# Side-chain swaps in a minibinder against bacterial cytidine deaminase

The surface this binder covers on bacterial cytidine deaminase consists of a helical stretch near the start of the chain and a neighbouring strand. It offers a nonpolar patch of leucine and methionine, bordered by acidic and basic side chains.

Target sequence: MLEERQRLLVDMARDAIRTRYSAGRHHVGCALVTRSGRIYTGVHLECTIGRITVCAEAVAIGAAATAGDAASIAAIVAVRQQGPDDPEPRIVSPCGMCREMIADYAPDAEIIVPGPDGARIASVQTLLPERYSRS

The starting minibinder, 66 residues long: ASLIAALRKYYGKKNPKLLKKLEDELGKNPKAFSSIIRFYKKTGNIDITIASIKTKLEAKGLIRRA

Folding the sequences together gives this model.
Amino acid sequence: MLEERQRLLVDMARDAIRTRYSAGRHHVGCALVTRSGRIYTGVHLECTIGRITVCAEAVAIGAAATAGDAASIAAIVAVRQQGPDDPEPRIVSPCGMCREMIADYAPDAEIIVPGPDGARIASVQTLLPERYSRS
Amino acid sequence: ASLIAALRKYYGKKNPKLLKKLEDELGKNPKAFSSIIRFYKKTGNIDITIASIKTKLEAKGLIRRA
Repeated sequence: MLEERQRLLVDMARDAIRTRYSAGRHHVGCALVTRSGRIYTGVHLECTIGRITVCAEAVAIGAAATAGDAASIAAIVAVRQQGPDDPEPRIVSPCGMCREMIADYAPDAEIIVPGPDGARIASVQTLLPERYSRS
Repeated sequence: ASLIAALRKYYGKKNPKLLKKLEDELGKNPKAFSSIIRFYKKTGNIDITIASIKTKLEAKGLIRRA
């Protein structure tokens, strides 16, 4: 069961991808909010070379980083839009690469992910257990 | 309190030009802001509310990214 701040963040992610949906280019939107209350969004970047496709979370984190705000990320969510007229883009879990990025930039952030009643809150520690460390 | 009154208190002396843009866009398409208005009504959190409005307008090119 999501709090009002989390519900708003999901709506912001949905608005981001609805505004920019493009078949074969943009299907996933992301929104994050910082502890100071700032919001950053991103859409995924589908590429002809699939291995260089960029997740929406990476774009949103990049926007926060560019603004000098990446260290204060409090919550993040991504949603997938099925087509140009999808009335309710669905919450998706971050991919493995984005879990690594969240662990590096926002280890304490609430991650809104799919759950039995639609959505739930996860930590990156539960989504990326026994994370690789160089030490 | 109403969102318009809160925006006037927040921006009225500091940035009246931005305030007028925000008021105009809220009046033009209130459905586009319904979740934000609901969030403000239930929480009173003006900082997140303003950030959300600006994010939607910037994405549509209606105000410039600061």

Every structure and outcome here is a computed prediction, not a measurement.

The binder faces the target with its third and fourth helices. Each mutant carries one swap and is compared with the reference, meaning the best design so far, which at first is the starting design.

## Lys56Tyr

The Lys56Tyr mutant ranks far lower than the reference. On the binder's fourth helix, Lys56 forms salt bridges with target Asp11 and Asp15 and lies against Met12 and Asp15. With tyrosine, the binder has no reliable predicted placement. Losing the positive charge and adding a rigid ring may both contribute.

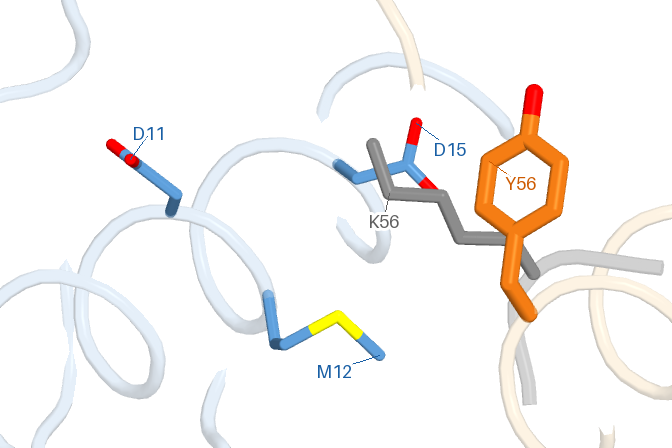
Lys56Tyr, with the old side chain in gray, the new one in orange, and target Asp11, Met12 and Asp15 in blue. Dashes in these pictures mark polar contacts in a single prediction; the text goes by what most predictions agree on, which may be fewer bonds.

## Lys56Arg

Lys56Arg ranks lower than the reference. Arginine keeps the charge, along with the packing and salt bridge to target Asp15, but loses the contacts with Asp11 and Met12. Charge alone therefore seems insufficient: lysine's slimmer chain may fit this spot better than arginine's broad tip.

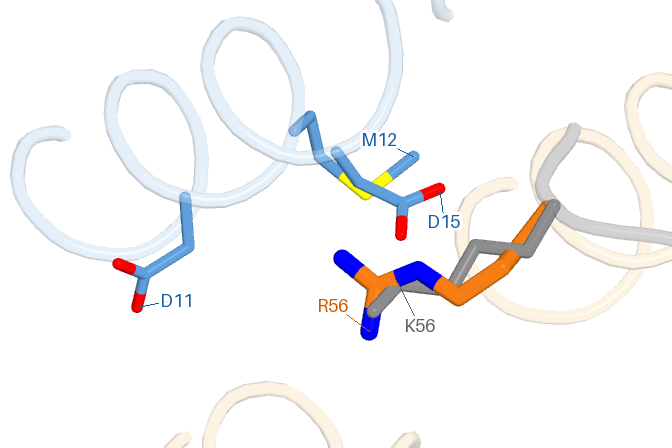
Lys56Arg beside target Asp11, Met12 and Asp15.

## Ile36Ala

With Ile36Ala, on the third helix, the design ranks far lower. The isoleucine only grazes target Leu8 and Met12, yet the alanine mutant yields no trustworthy complex. Such light contact does not explain the drop; the side chain may help support the binder's own fold.

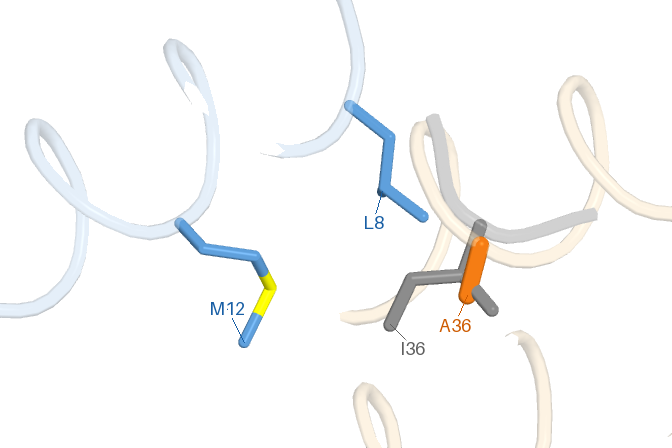
Ile36Ala overlaid on the reference pose, near target Leu8 and Met12.

## Ile36Tyr

The Ile36Tyr swap also ranks much lower. Isoleucine's faint contact with target Leu8 and Met12 gives way to an uncertain placement of the whole binder. Since a smaller and a larger side chain both do poorly, the position may depend on isoleucine's particular shape.

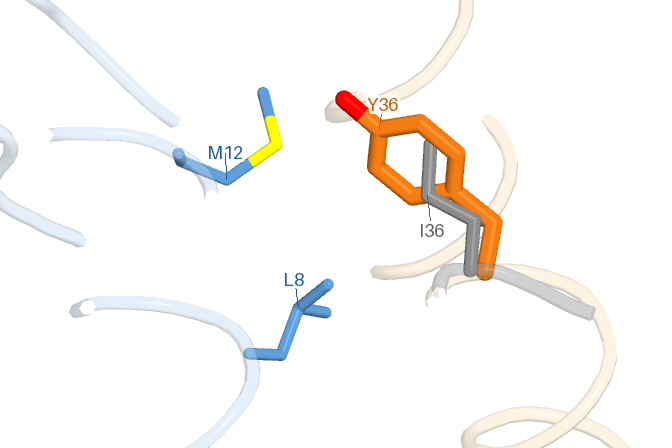
Ile36Tyr superimposed on the reference pose, with target Leu8 and Met12.

## Phe39Lys

Phe39Lys puts the mutant far lower in the ranking. From the third helix, the phenylalanine ring rests against target Glu4, Arg5 and Leu8. Lysine could in principle pair with that glutamate, but no dependable arrangement emerges, suggesting that a flexible, charged chain cannot replace a broad nonpolar face.

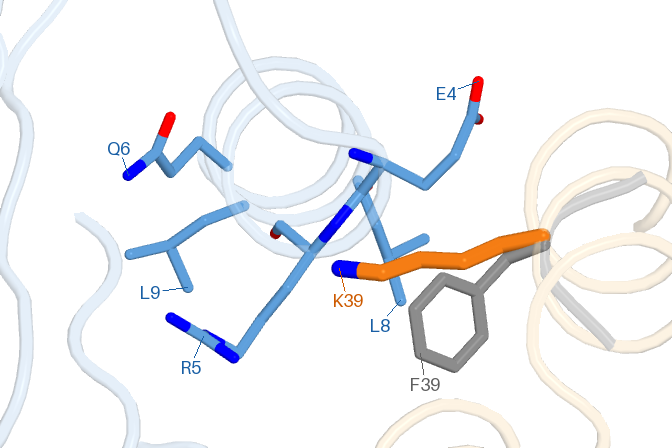
Phe39Lys laid onto the reference pose, with target residues including Glu4, Arg5 and Leu8.

## Ser35Thr

The mutant carrying Ser35Thr ranks far lower. Ser35, on the binder's third helix, sits against target Asp11 and hydrogen-bonds to it. Threonine retains a hydroxyl, yet the predicted complex becomes unreliable. Its extra methyl group may crowd the site or turn the hydroxyl away from its partner.

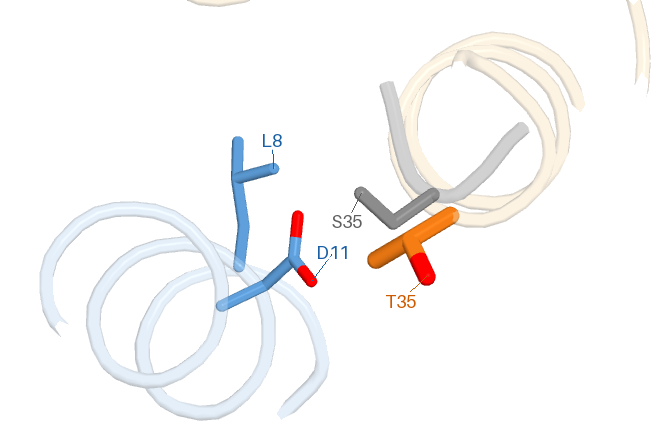
Ser35Thr next to target Leu8 and Asp11.

## Asp47Leu

Asp47Leu, on the fourth helix, ranks much lower than the reference. The aspartate only brushes target Gly37, and the leucine mutant cannot be placed with confidence. The contacts leave this unexplained, though an aspartate near the start of a helix often stabilizes it.

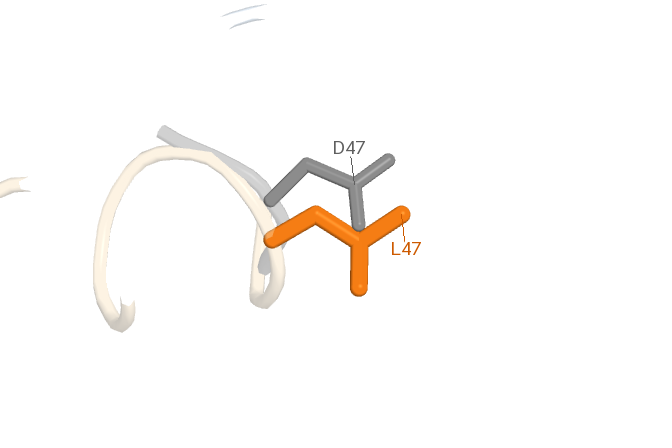
Asp47Leu overlaid on the reference pose, with no target residue close enough to draw.

## Phe39Ala

The design ranks far lower with Phe39Ala. This swap removes the ring that covers target Glu4, Arg5 and Leu8, and the binder's position becomes uncertain. Because alanine adds no charge, the result points to lost packing as a problem it shares with lysine.

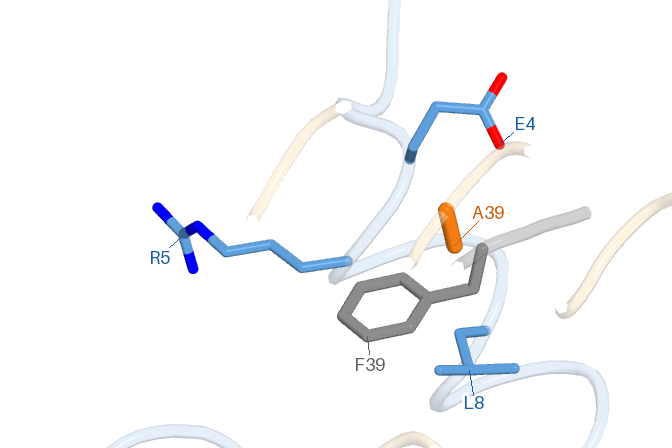
Phe39Ala facing target Glu4, Arg5 and Leu8.

## Phe39Leu

Phe39Leu likewise ranks far lower. Leucine is sizeable and nonpolar, but it gives no credible complex in place of the ring's contacts with target Glu4, Arg5 and Leu8. Together, the lysine, alanine and leucine mutants suggest that phenylalanine's reach and flat shape matter beyond simple hydrophobicity.

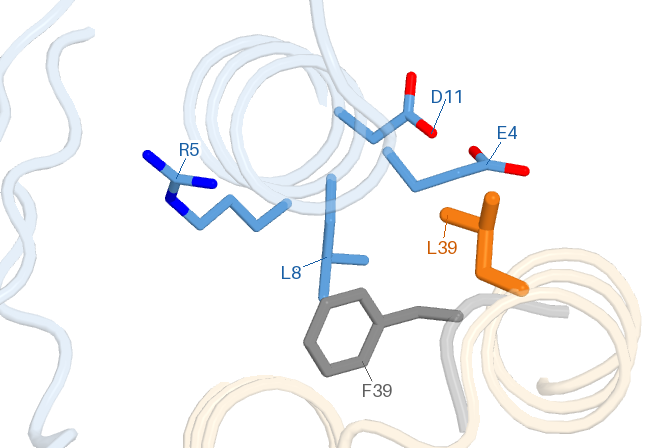
Phe39Leu with target Glu4, Arg5, Leu8 and Asp11.

## Thr55His

The Thr55His mutant comes out much lower in rank. Threonine on the fourth helix leans on target Met12, whereas histidine leaves the docking unresolved. An imidazole ring may be too bulky for the space that the compact threonine occupies.

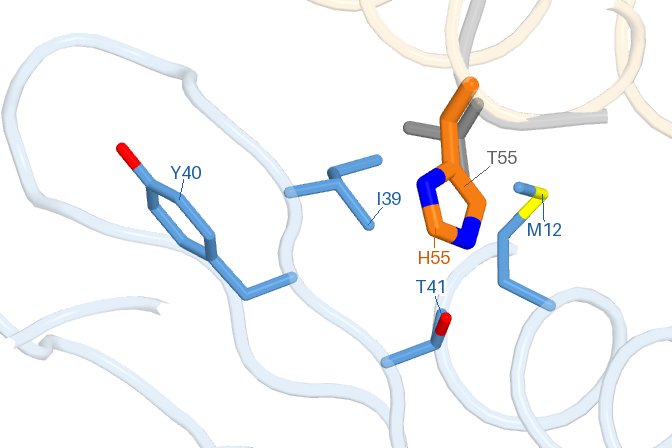
Thr55His superimposed on the reference pose, near target Met12, Ile39, Tyr40 and Thr41.

## Ser52Ala

The Ser52Ala mutant ranks far higher than the reference. Serine at this fourth-helix position touches target Met12; alanine nestles against both Leu8 and Met12, and neighbouring binder Ala51 gains contact with target Ile39. Burying a hydroxyl without a hydrogen-bond partner is costly, so removing it plausibly lets the helix settle onto the nonpolar patch. Ser52Ala is carried forward, and this mutant becomes the reference.

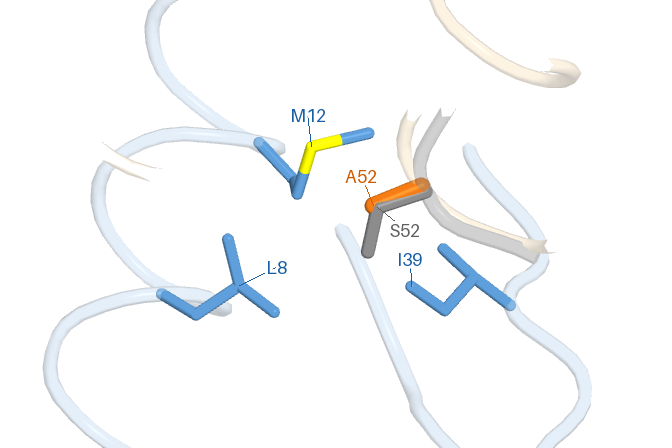
Ser52Ala among target Leu8, Met12 and Ile39.

## Ile48Ser

Against the new reference, Ile48Ser ranks far lower. The isoleucine, on the fourth helix, lies against target Gly37, while serine makes no lasting target contact. Binder Ala51 also loses its contact with target Ile39. Elsewhere, binder Thr55 now touches that isoleucine and hydrogen-bonds to its backbone, and binder Arg65 meets target Tyr40. These gains apparently cannot make up for the lost nonpolar packing.

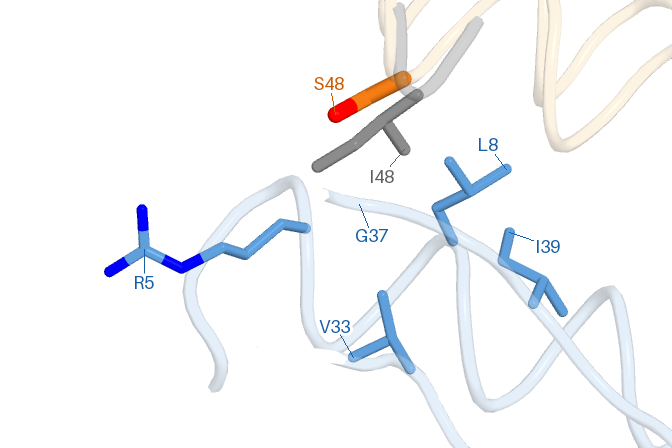
Ile48Ser with target Arg5, Leu8, Val33, Gly37 and Ile39.

## Ala52Glu

Ala52Glu sends the design far lower in the ranking. Where alanine fits against target Leu8 and Met12, glutamate leaves the binder without a convincing placement. A longer, negatively charged side chain probably suits neither the room available nor the nonpolar surroundings.

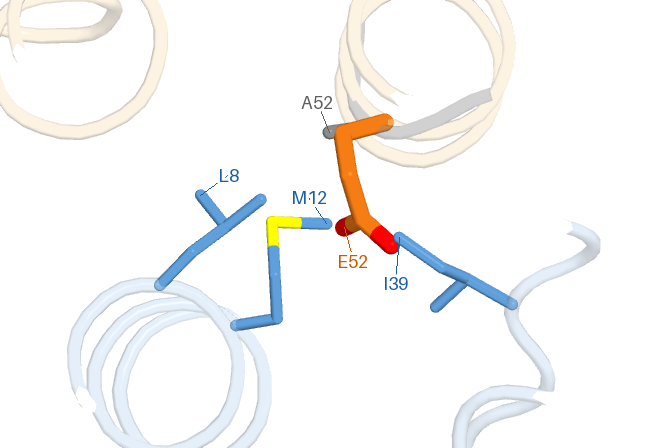
Ala52Glu laid onto the reference pose, beside target Leu8, Met12 and Ile39.

## Lys56Ala

With Lys56Ala, the mutant ranks much lower. In the current reference the lysine runs along target Met12 and Asp15, which alanine scarcely reaches. Binder Ile36 gains packing with target Met12, and binder Thr55 a hydrogen bond to the backbone of target Ile39, but binder Ile48 loses target Gly37. The lysine shows no salt bridge in this reference, so its long chain appears valuable for packing, apart from its charge.

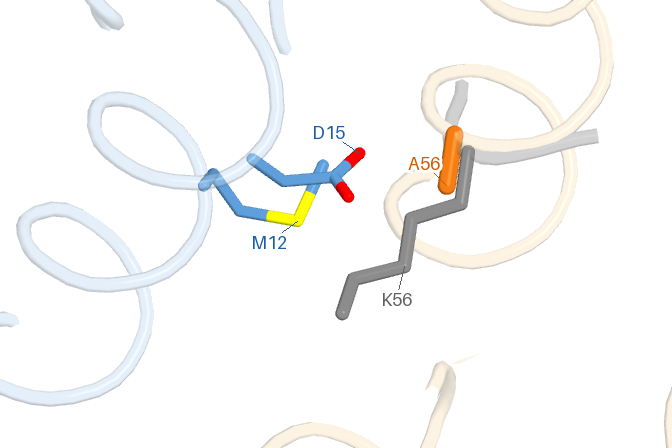
Lys56Ala opposite target Met12 and Asp15.

## Ile36Gln

Ile36Gln ranks far lower than the reference. Glutamine presses against target Leu8, where isoleucine only skims Leu8 and Met12, and binder Thr55 gains a hydrogen bond to the backbone of target Ile39. However, binder Ala51 loses target Ile39, and binder Lys56 loses target Met12. A polar side chain here may disturb how the binder's helices sit together. The Thr55 hydrogen bond also appears with Ile48Ser and Lys56Ala, a reminder that a new contact need not mean a better design.

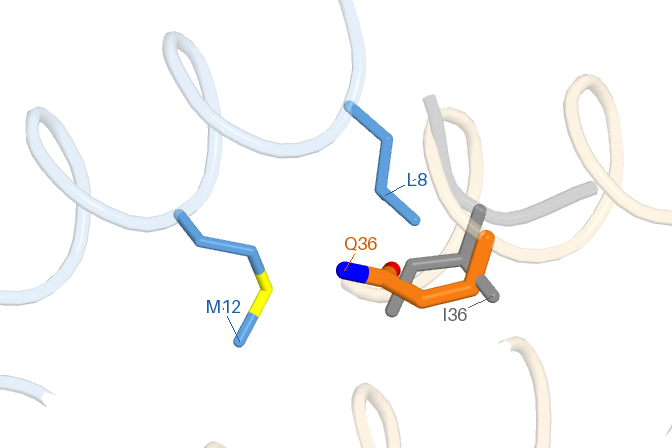
Ile36Gln close to target Leu8 and Met12.

## Lys60Arg

With Lys60Arg, the design ranks higher. Lysine at this fourth-helix position makes only glancing contact with target Asp15 and Thr19, whereas arginine forms a salt bridge with Asp15. Both are positive, so the gain probably comes from arginine's longer reach and its guanidinium group, which pairs well with a carboxylate. Lys60Arg joins Ser52Ala in the reference.

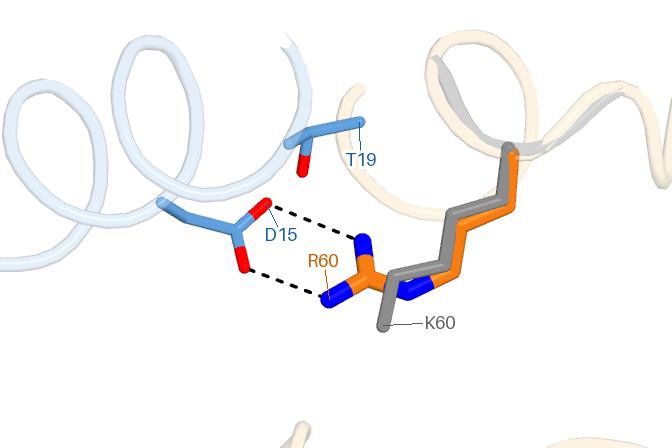
Lys60Arg alongside target Asp15 and Thr19.

## Ala52Lys

The Ala52Lys mutant ranks far lower than the updated reference. Alanine's packing against target Leu8 and Met12 gives way to a complex too uncertain to interpret. With both glutamate and lysine doing poorly, the likely trouble is bulk or buried charge of either sign. Alanine stays.

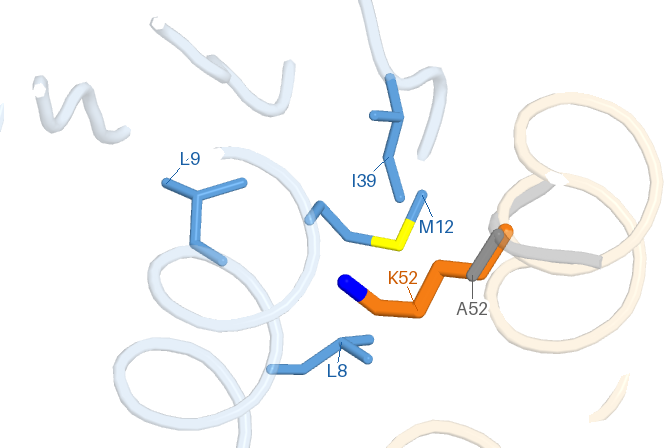
Ala52Lys overlaid on the reference pose, with target Leu8, Leu9, Met12 and Ile39.

## The resulting design

The best design overall combines Ser52Ala and Lys60Arg. It ranks far higher than the starting design, and its interface is predicted with confidence.

Final sequence: ASLIAALRKYYGKKNPKLLKKLEDELGKNPKAFSSIIRFYKKTGNIDITIAAIKTKLEARGLIRRA

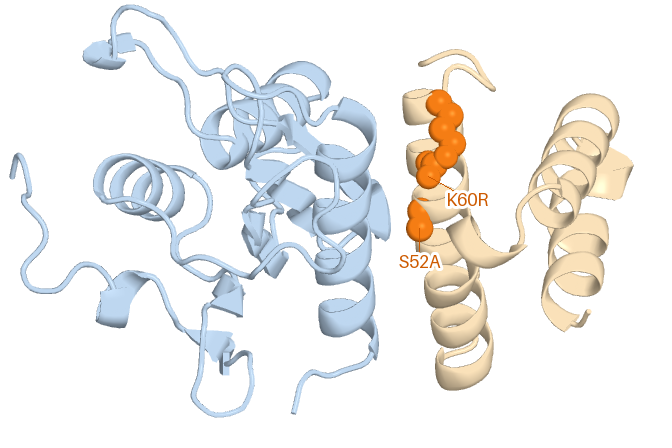
The whole final complex, with the target in pale blue, the binder in pale orange, and the side chains from Ser52Ala and Lys60Arg as orange spheres.

## What this target wants from a binder

The predictions favor close nonpolar packing over target Leu8 and Met12. On the binder, that means a small alanine at position 52, a compact threonine at 55, and a phenylalanine at 39 that spans target Glu4, Arg5 and Leu8. Binder Ile48 and Ala51 extend the packing to the target's strand at Gly37 and Ile39.

Around that patch, they favor well-fitted partners for the target's acidic residues. In the final model, binder Ser35 hydrogen-bonds to target Asp11, and binder Lys56 forms a salt bridge with the same aspartate while lying along target Met12 and Asp15. Binder Arg60 pairs with target Asp15, and binder Arg38, which no swap tests, with target Glu4.

The predictions argue against polar or bulky charged side chains at binder position 52, losing the ring at 39, adding one at 55 or 56, and trimming 48 or 56. They also call for care with binder Ile36 and Asp47, which matter despite hardly touching the target. Even conservative swaps depend on their setting: lysine to arginine ranks lower at 56, where it gives up contacts, and higher at 60, where it adds a salt bridge.